# Substitutions in a minibinder against a Planctomycetaceae SCP domain-containing protein

The starting design is a 65-residue minibinder that lays its third strand along a strand of its target, an SCP domain-containing protein from Planctomycetaceae. All structures and outcomes here are computational predictions, untested by experiment.

Target sequence, possibly a single domain: MRISRTWSVVACGLFALAVFGQEPANALQQVPGSATSKQQVLIKKLHEAHSAARDERGLVGSRLVSEISRDAQKHADWMAATGQFVHSEMGYWEVIQTGPQTPQKAIEGWLESQAHREILMSGAEIGFGFAESNGVAYWVGLVR

Starting binder: MPRYRLEFRDPEDSSRTASVDVDLPPQNSPAEIFAAAADDGSIGYDPAVERLLDEGYVLVQIERF

Co-folded model of the target and the binder:
Amino acid sequence: MRISRTWSVVACGLFALAVFGQEPANALQQVPGSATSKQQVLIKKLHEAHSAARDERGLVGSRLVSEISRDAQKHADWMAATGQFVHSEMGYWEVIQTGPQTPQKAIEGWLESQAHREILMSGAEIGFGFAESNGVAYWVGLVR
Amino acid sequence: MPRYRLEFRDPEDSSRTASVDVDLPPQNSPAEIFAAAADDGSIGYDPAVERLLDEGYVLVQIERF
Repeated sequence: MRISRTWSVVACGLFALAVFGQEPANALQQVPGSATSKQQVLIKKLHEAHSAARDERGLVGSRLVSEISRDAQKHADWMAATGQFVHSEMGYWEVIQTGPQTPQKAIEGWLESQAHREILMSGAEIGFGFAESNGVAYWVGLVR
Repeated sequence: MPRYRLEFRDPEDSSRTASVDVDLPPQNSPAEIFAAAADDGSIGYDPAVERLLDEGYVLVQIERF
């Protein structure tokens, strides 16, 4: 059994990430995998935390690639809409999780698992996605 | 069977965490897994999970392998 210092919140996801959603100001149609303004902030914070973790290990940060983030966001949206918690099979190295309430805790969670850590420390390009439904948050990372 | 890493935390001491890797049936959604852990620990038989729940730990995170 591993004992670690993690800052995580209550199970069951009852404290919803209740973000008041708005229609995007710049489009009448949504492109699949488009992130809201809130989701874009979270994706940036995920990338910042991931870059810091690579830097601590002597690695150059991965490039945050919009196309890969659109793919990650599409999968996060699908999991939130369906309640299914499965890999996308899009051909990326992929990490998914649920439970963390902040981007920092999401990155820390993956880093504590050797298999997920190896994915995050691999590759040169990355994208992220985040979606929430019924108090359940879904975090996706795709590495290429 | 899909494999998960479950992370548990002591609600009285947030620095105390523990993780268990388990295989669970594919029809369990995250919401169902969290609810089962909160209600009566019926997320499938695993002695390490049962011990943590008996000690008052709560499930806070699920990662998919």

Binder I62 and R64 form backbone hydrogen bonds with target T98 and I96, respectively. Between them, binder E63 faces target Q97, W110 and H116. The binder's first helix rests near target F85 and T98, while its first strand runs past target K105, E112 and S113. Each design below is made from, and compared with, the best binder so far, called the incumbent.

## I62→Y

The predicted effect of I62→Y is strongly negative. Isoleucine in the third strand packs against target F85 and T98, whereas the tyrosine design cannot be placed reliably. The larger ring may not fit without disturbing the strand pairing.

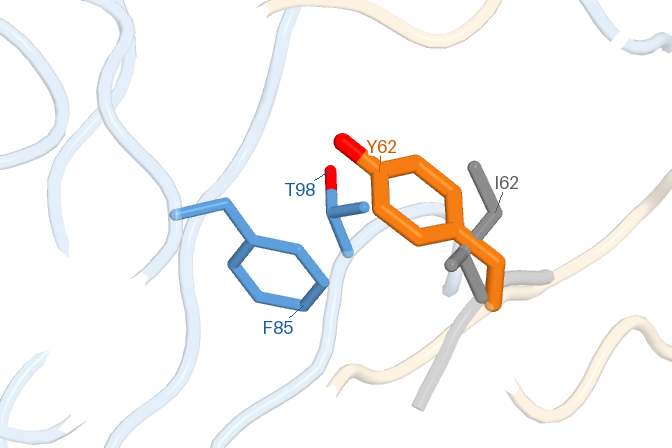
I62→Y overlaid on the incumbent's pose, with the old side chain gray, the new one orange, and target F85 and T98 blue. Each close-up shows one of several predicted models, with close polar atoms joined by dashes; the text goes by what most predictions agree on, which may be fewer bonds.

## S19→D

S19→D leaves predicted affinity about the same. This second-strand serine has no persistent target contact. Aspartate brings a negative charge near target E112, apparently at little cost, and is not retained.

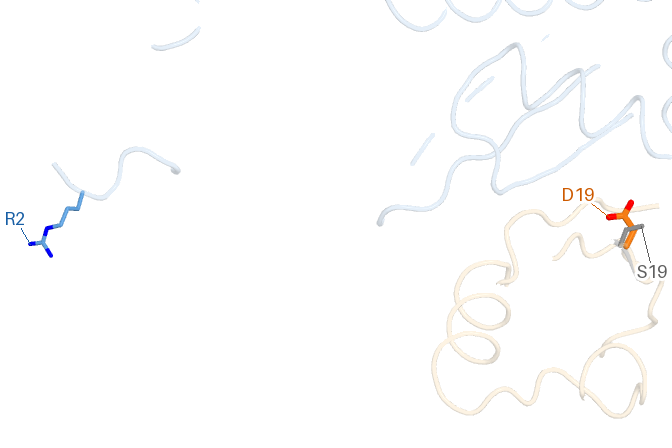
S19→D, shown with target R2.

## R16→H and L52→E

Together, R16→H and L52→E have a neutral predicted effect. Neither the loop position 16 nor the second-helix position 52 steadily touches the target, before or after. The pose shifts, bringing binder F34 against target V19 and binder L59 and I62 against target F20, but the incumbent stands.

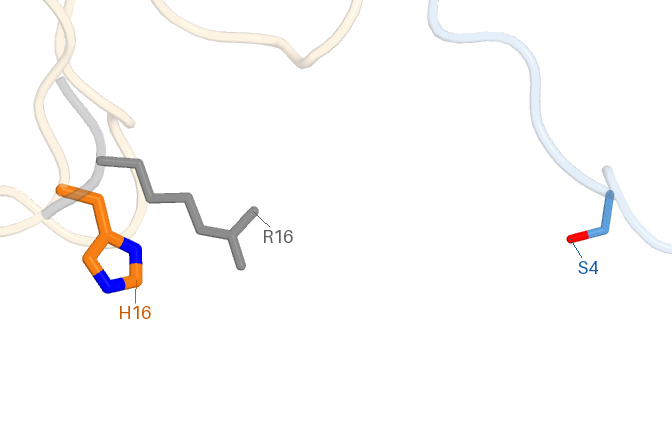
R16→H, shown with target S4.

## E63→D

With E63→D, predicted affinity falls sharply. The third-strand glutamate lies against target Q97, W110 and H116 and hydrogen-bonds to the histidine. Aspartate keeps the charge but yields no dependable pose, suggesting that the shorter side chain cannot provide the same packing and hydrogen bond.

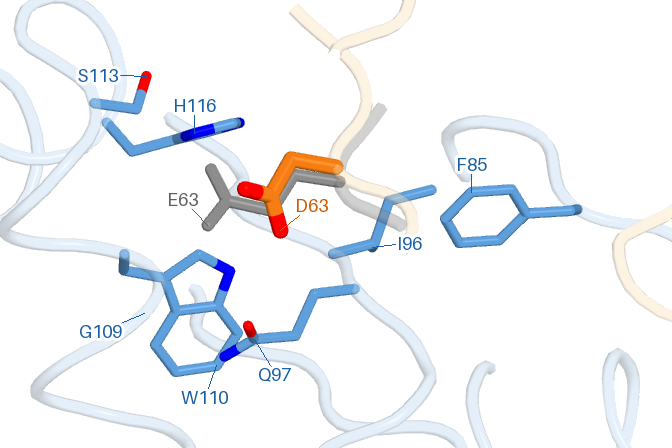
E63→D among target residues including Q97, W110 and H116.

## A38→E and V60→A

The design with A38→E and V60→A is a comparable predicted binder and is not kept. Position 38, in the first helix, has no stable target contact in either form. In the third strand, valine only grazes target T98, G99 and P100, and alanine still brushes G99 and P100, so there is probably little packing to lose. Binder Q61 gains contact with target G99.

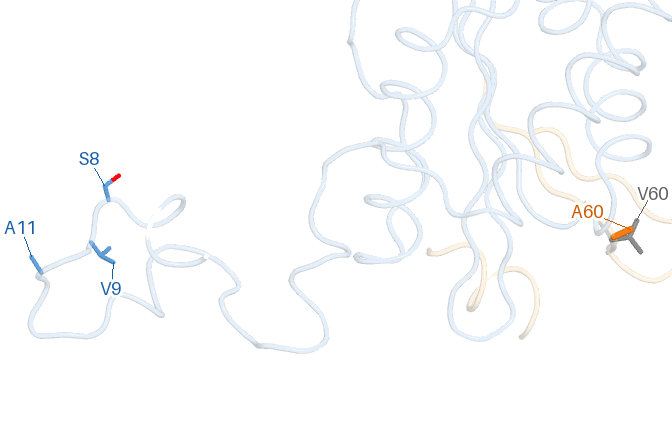
V60→A, shown with target S8, V9 and A11.

## E63→H

E63→H makes a poorer predicted binder. Glutamate's contacts with target Q97, W110 and H116 give way to an uncertain pose. A rigid, polar ring may suit this site less well than glutamate's flexible chain.

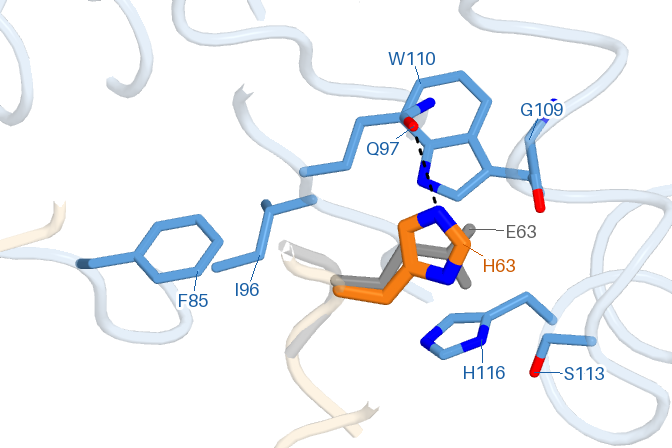
E63→H among target residues including Q97, W110 and H116.

## R64→L

Predicted affinity rises with R64→L. Arginine packs against target F85 and I96 and hydrogen-bonds to the F85 backbone. Leucine gives up that bond but extends the packing to target V86 and H87, while its main chain stays bonded to target I96 and H116. A compact nonpolar side chain seems to suit this largely hydrophobic patch, and the design becomes the incumbent.

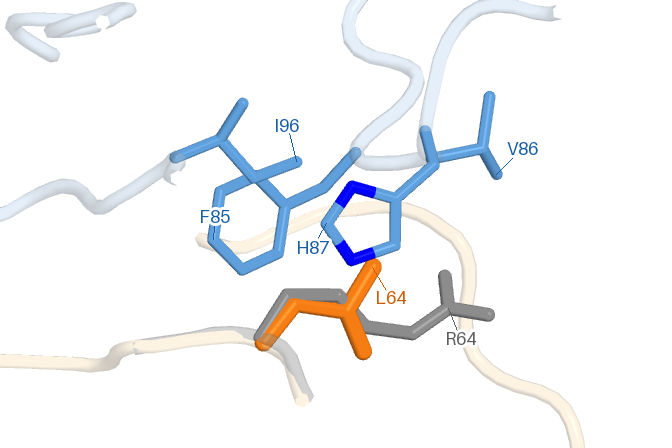
R64→L beside target F85, V86, H87 and I96.

## N28→H

N28→H has little predicted effect and is set aside. The loop asparagine touches target Q84 and forms a backbone hydrogen bond with target F85. Histidine holds no lasting contact, which suggests that these interactions are dispensable. Elsewhere, binder R5 trades its salt bridge with target E112 for a hydrogen bond to that residue's backbone.

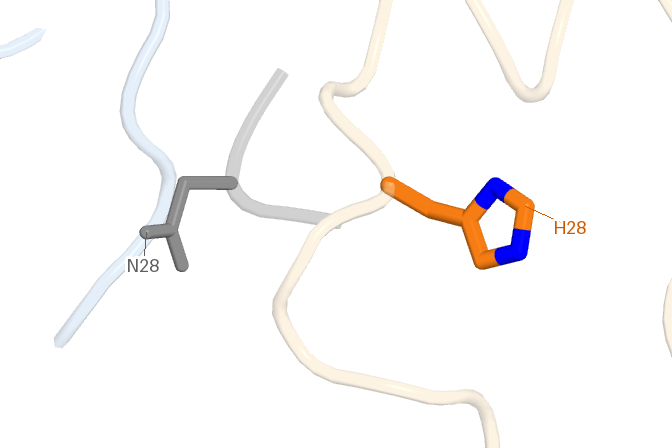
N28→H with the incumbent overlaid on the new pose and no target residue near enough to draw.

## L64→Y

L64→Y gives a much poorer predicted binder. Leucine nestles against target F85, V86, H87 and I96, but with tyrosine no reliable arrangement emerges. The long, rigid ring and its hydroxyl may be hard to accommodate beside the paired strands.

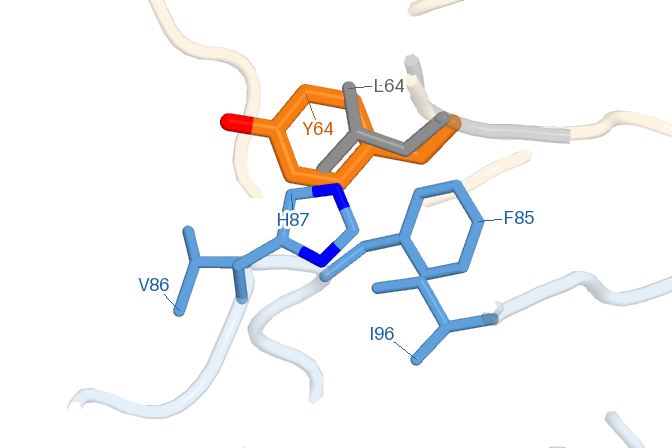
L64→Y overlaid on the incumbent's pose, with target F85, V86, H87 and I96.

## E63→L

The predicted effect of E63→L is strongly positive. Leucine keeps the packing against target Q97, W110 and H116, although the hydrogen bond to H116 is lost, as is binder R5's salt bridge with target E112. It plausibly covers the tryptophan without the cost of burying a charge or polar group, an advantage that aspartate and histidine also lack. The new incumbent carries L63 and L64.

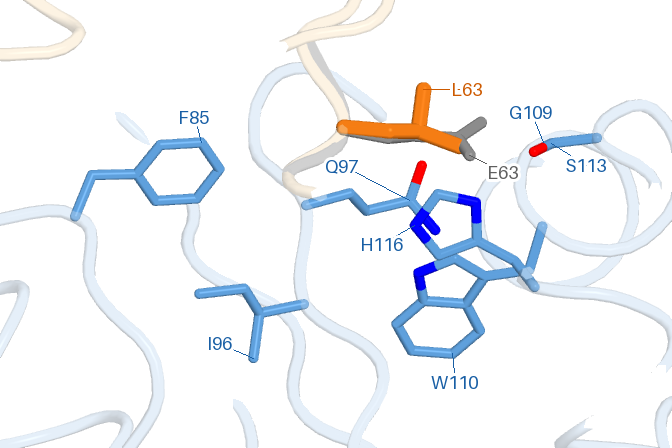
E63→L among target residues including Q97, W110 and H116.

## P30→M

Predicted affinity holds roughly steady with P30→M. The first-helix proline touches target F85, T98 and Y138, whereas methionine meets target T98 and V136 in a shifted pose. Binder N28 and I33 gain contacts with target F85, while binder R5 and F34 lose theirs with target S113 and T98. These changes may offset one another, and proline stays.

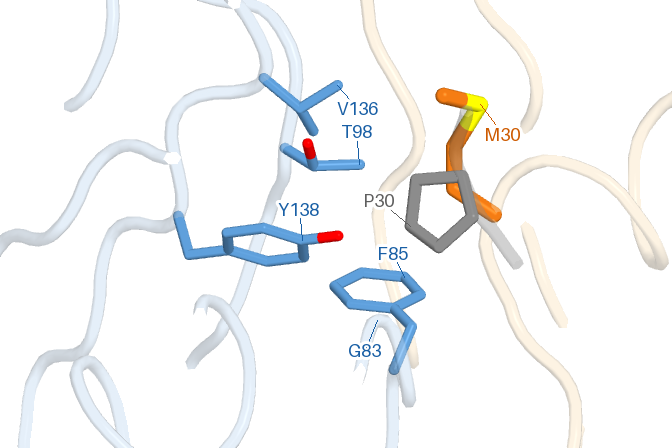
P30→M with target G83, F85, T98, V136 and Y138.

## A31→V and L63→Y

Combining A31→V with L63→Y makes predicted affinity fall steeply. Position 31, in the first helix, only skims target V136 in either form. Tyrosine keeps leucine's contacts with target Q97 and W110 but exchanges H116 for G109, and binder Q61 loses its hydrogen bond to target Q97. The bulky ring is the likelier cause, though neither substitution is tested alone.

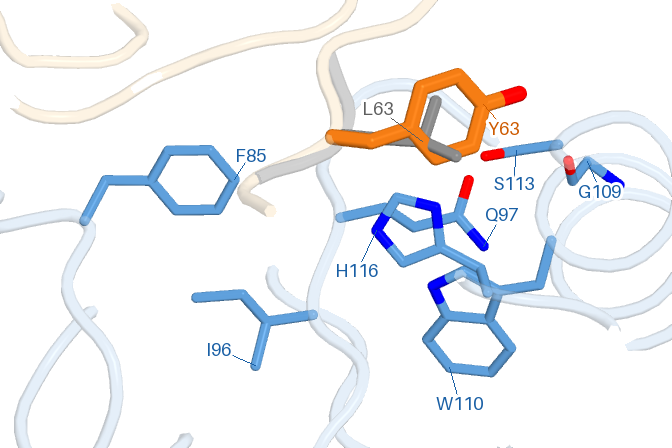
L63→Y among target residues including Q97, G109, W110 and H116.

## L64→W

For L64→W, the predicted effect is negative. Like leucine, tryptophan touches target F85, V86, H87 and I96, but the backbone hydrogen bond with I96 disappears and the pose shifts. Large rings appear to interfere with strand pairing here, although size alone does not explain why tyrosine fares worse.

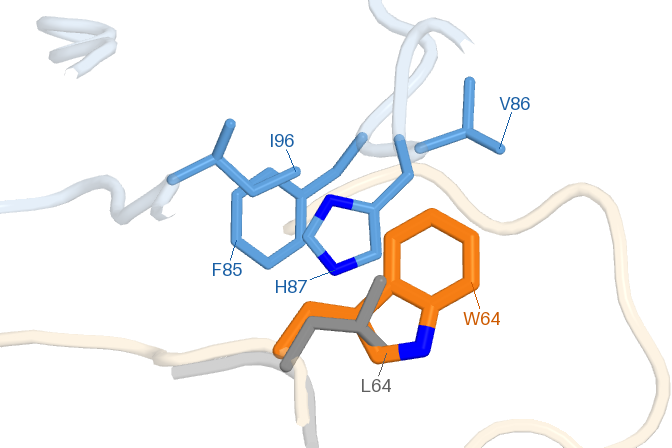
L64→W with the incumbent overlaid on the new pose, beside target F85, V86, H87 and I96.

## E7→R and V60→E

E7→R and V60→E together produce a better predicted binder. In the first strand, a glutamate close to the like-charged target E112 becomes an arginine that forms salt bridges with target E108 and E112. At position 60, valine's glancing contacts give way to a salt bridge with target K105. Binder R5 and R9 also gain bridges to target E112 and E108, respectively.

Better charge matching along this target helix probably explains the gain, but the credit cannot be divided. Both substitutions join the incumbent.

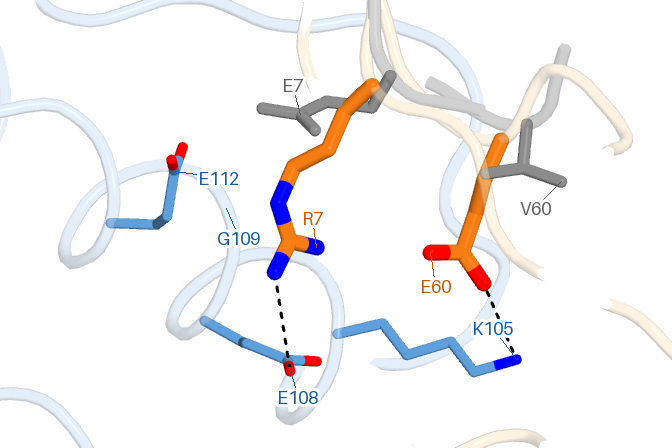
E7→R and V60→E with target K105, E108, G109 and E112.

## R7→Y

R7→Y makes no clear difference to predicted affinity, so arginine remains. The salt bridges from binder positions 5, 7 and 9 are lost, but tyrosine still rests on target G109 and hydrogen-bonds to the backbone of target G109 and S113. Those bonds may compensate, implying that a positive charge is not essential here.

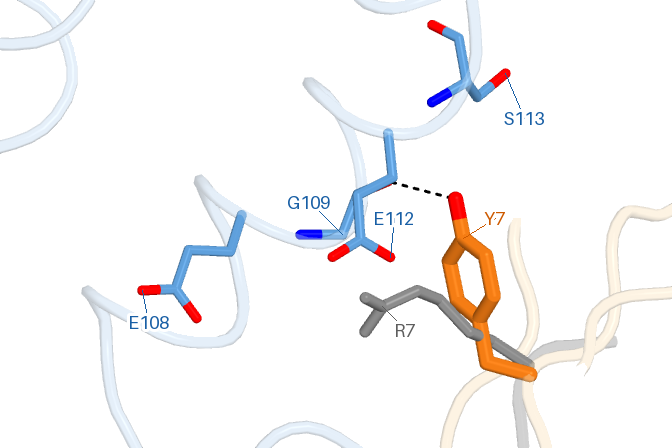
R7→Y with target E108, G109, E112 and S113.

## R7→L

Predicted affinity falls with R7→L. Of arginine's contacts, leucine keeps only the packing against target G109, and binder R5 swaps its bridge to target E112 for a hydrogen bond to target S113. Unlike tyrosine, leucine has no polar side-chain group to replace the lost salt bridges, which may explain the difference.

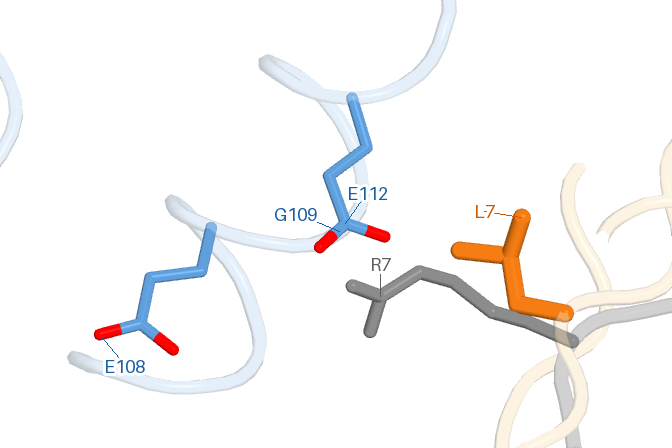
R7→L with target E108, G109 and E112.

## I33→L

The I33→L design is predicted to bind about as well as the incumbent and is not adopted. The first-helix isoleucine leans on target F85, whereas leucine makes no consistent contact. Binder R7 loses its bridge to target E108, but binder Q27 and R5 gain hydrogen bonds to the target backbone at F85 and E112, perhaps balancing the losses.

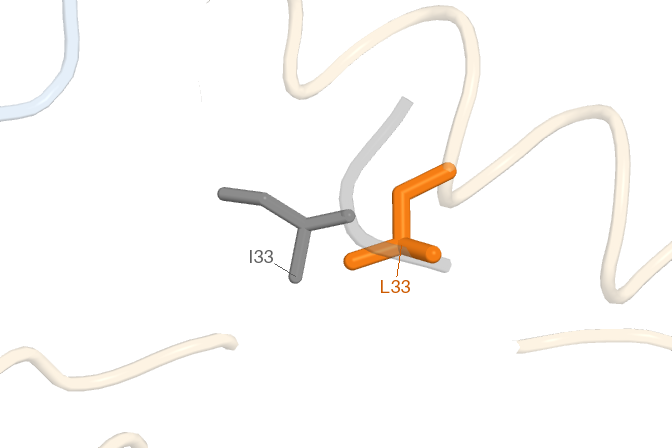
I33→L with the incumbent overlaid on the new pose and no target residue near enough to draw.

## Q61→R and L63→E

Q61→R with L63→E has a negative predicted effect. Arginine preserves glutamine's contacts with target Q97 and P100 and adds a salt bridge to target E112. Glutamate hydrogen-bonds to target S113 and H116 but lacks leucine's packing against Q97 and W110. The pose shifts, and binder R5 and R7 lose bridges to target E112 and E108, respectively. The earlier E63→L result points to the loss of leucine as the likely cause, while the separate effect of Q61→R is unknown.

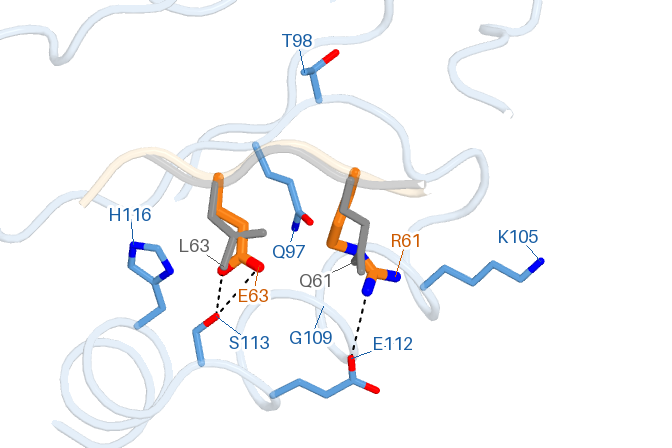
Q61→R and L63→E with the incumbent overlaid on the new pose, among target residues including Q97, E112, S113 and H116.

## The final design: E7→R, V60→E, E63→L and R64→L

The best design carries these four substitutions. It is a far better predicted binder than the start, and its interface is modelled with confidence.

Final binder: MPRYRLRFRDPEDSSRTASVDVDLPPQNSPAEIFAAAADDGSIGYDPAVERLLDEGYVLEQILLF

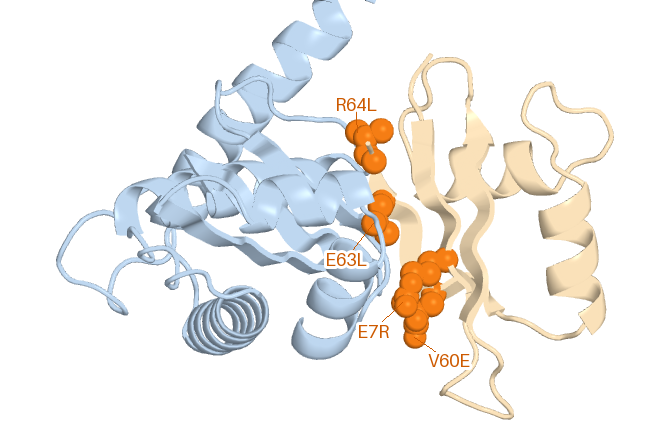
The final complex, with the target pale blue, the binder pale orange, and the side chains from E7→R, V60→E, E63→L and R64→L as orange spheres.

The predictions favor an interface built on binder positions 62 to 64, with the backbone paired to target I96 and T98 and the side chains branched and aliphatic. Isoleucine at 62 suits target F85 and T98, leucine at 63 suits target Q97, W110 and H116, and leucine at 64 suits target F85, V86, H87 and I96.

Beside this core, they favor polar partners for the target helix bearing K105, E108 and E112: glutamate at binder position 60 together with arginine at 7, where a hydrogen-bonding tyrosine does about as well. The substitutions tried at binder positions 16, 19, 28, 30, 33, 38 and 52 change little. The predictions argue against large aromatic rings at 62, 64 and probably 63, acidic residues or histidine at 63, and a purely nonpolar side chain such as leucine at 7.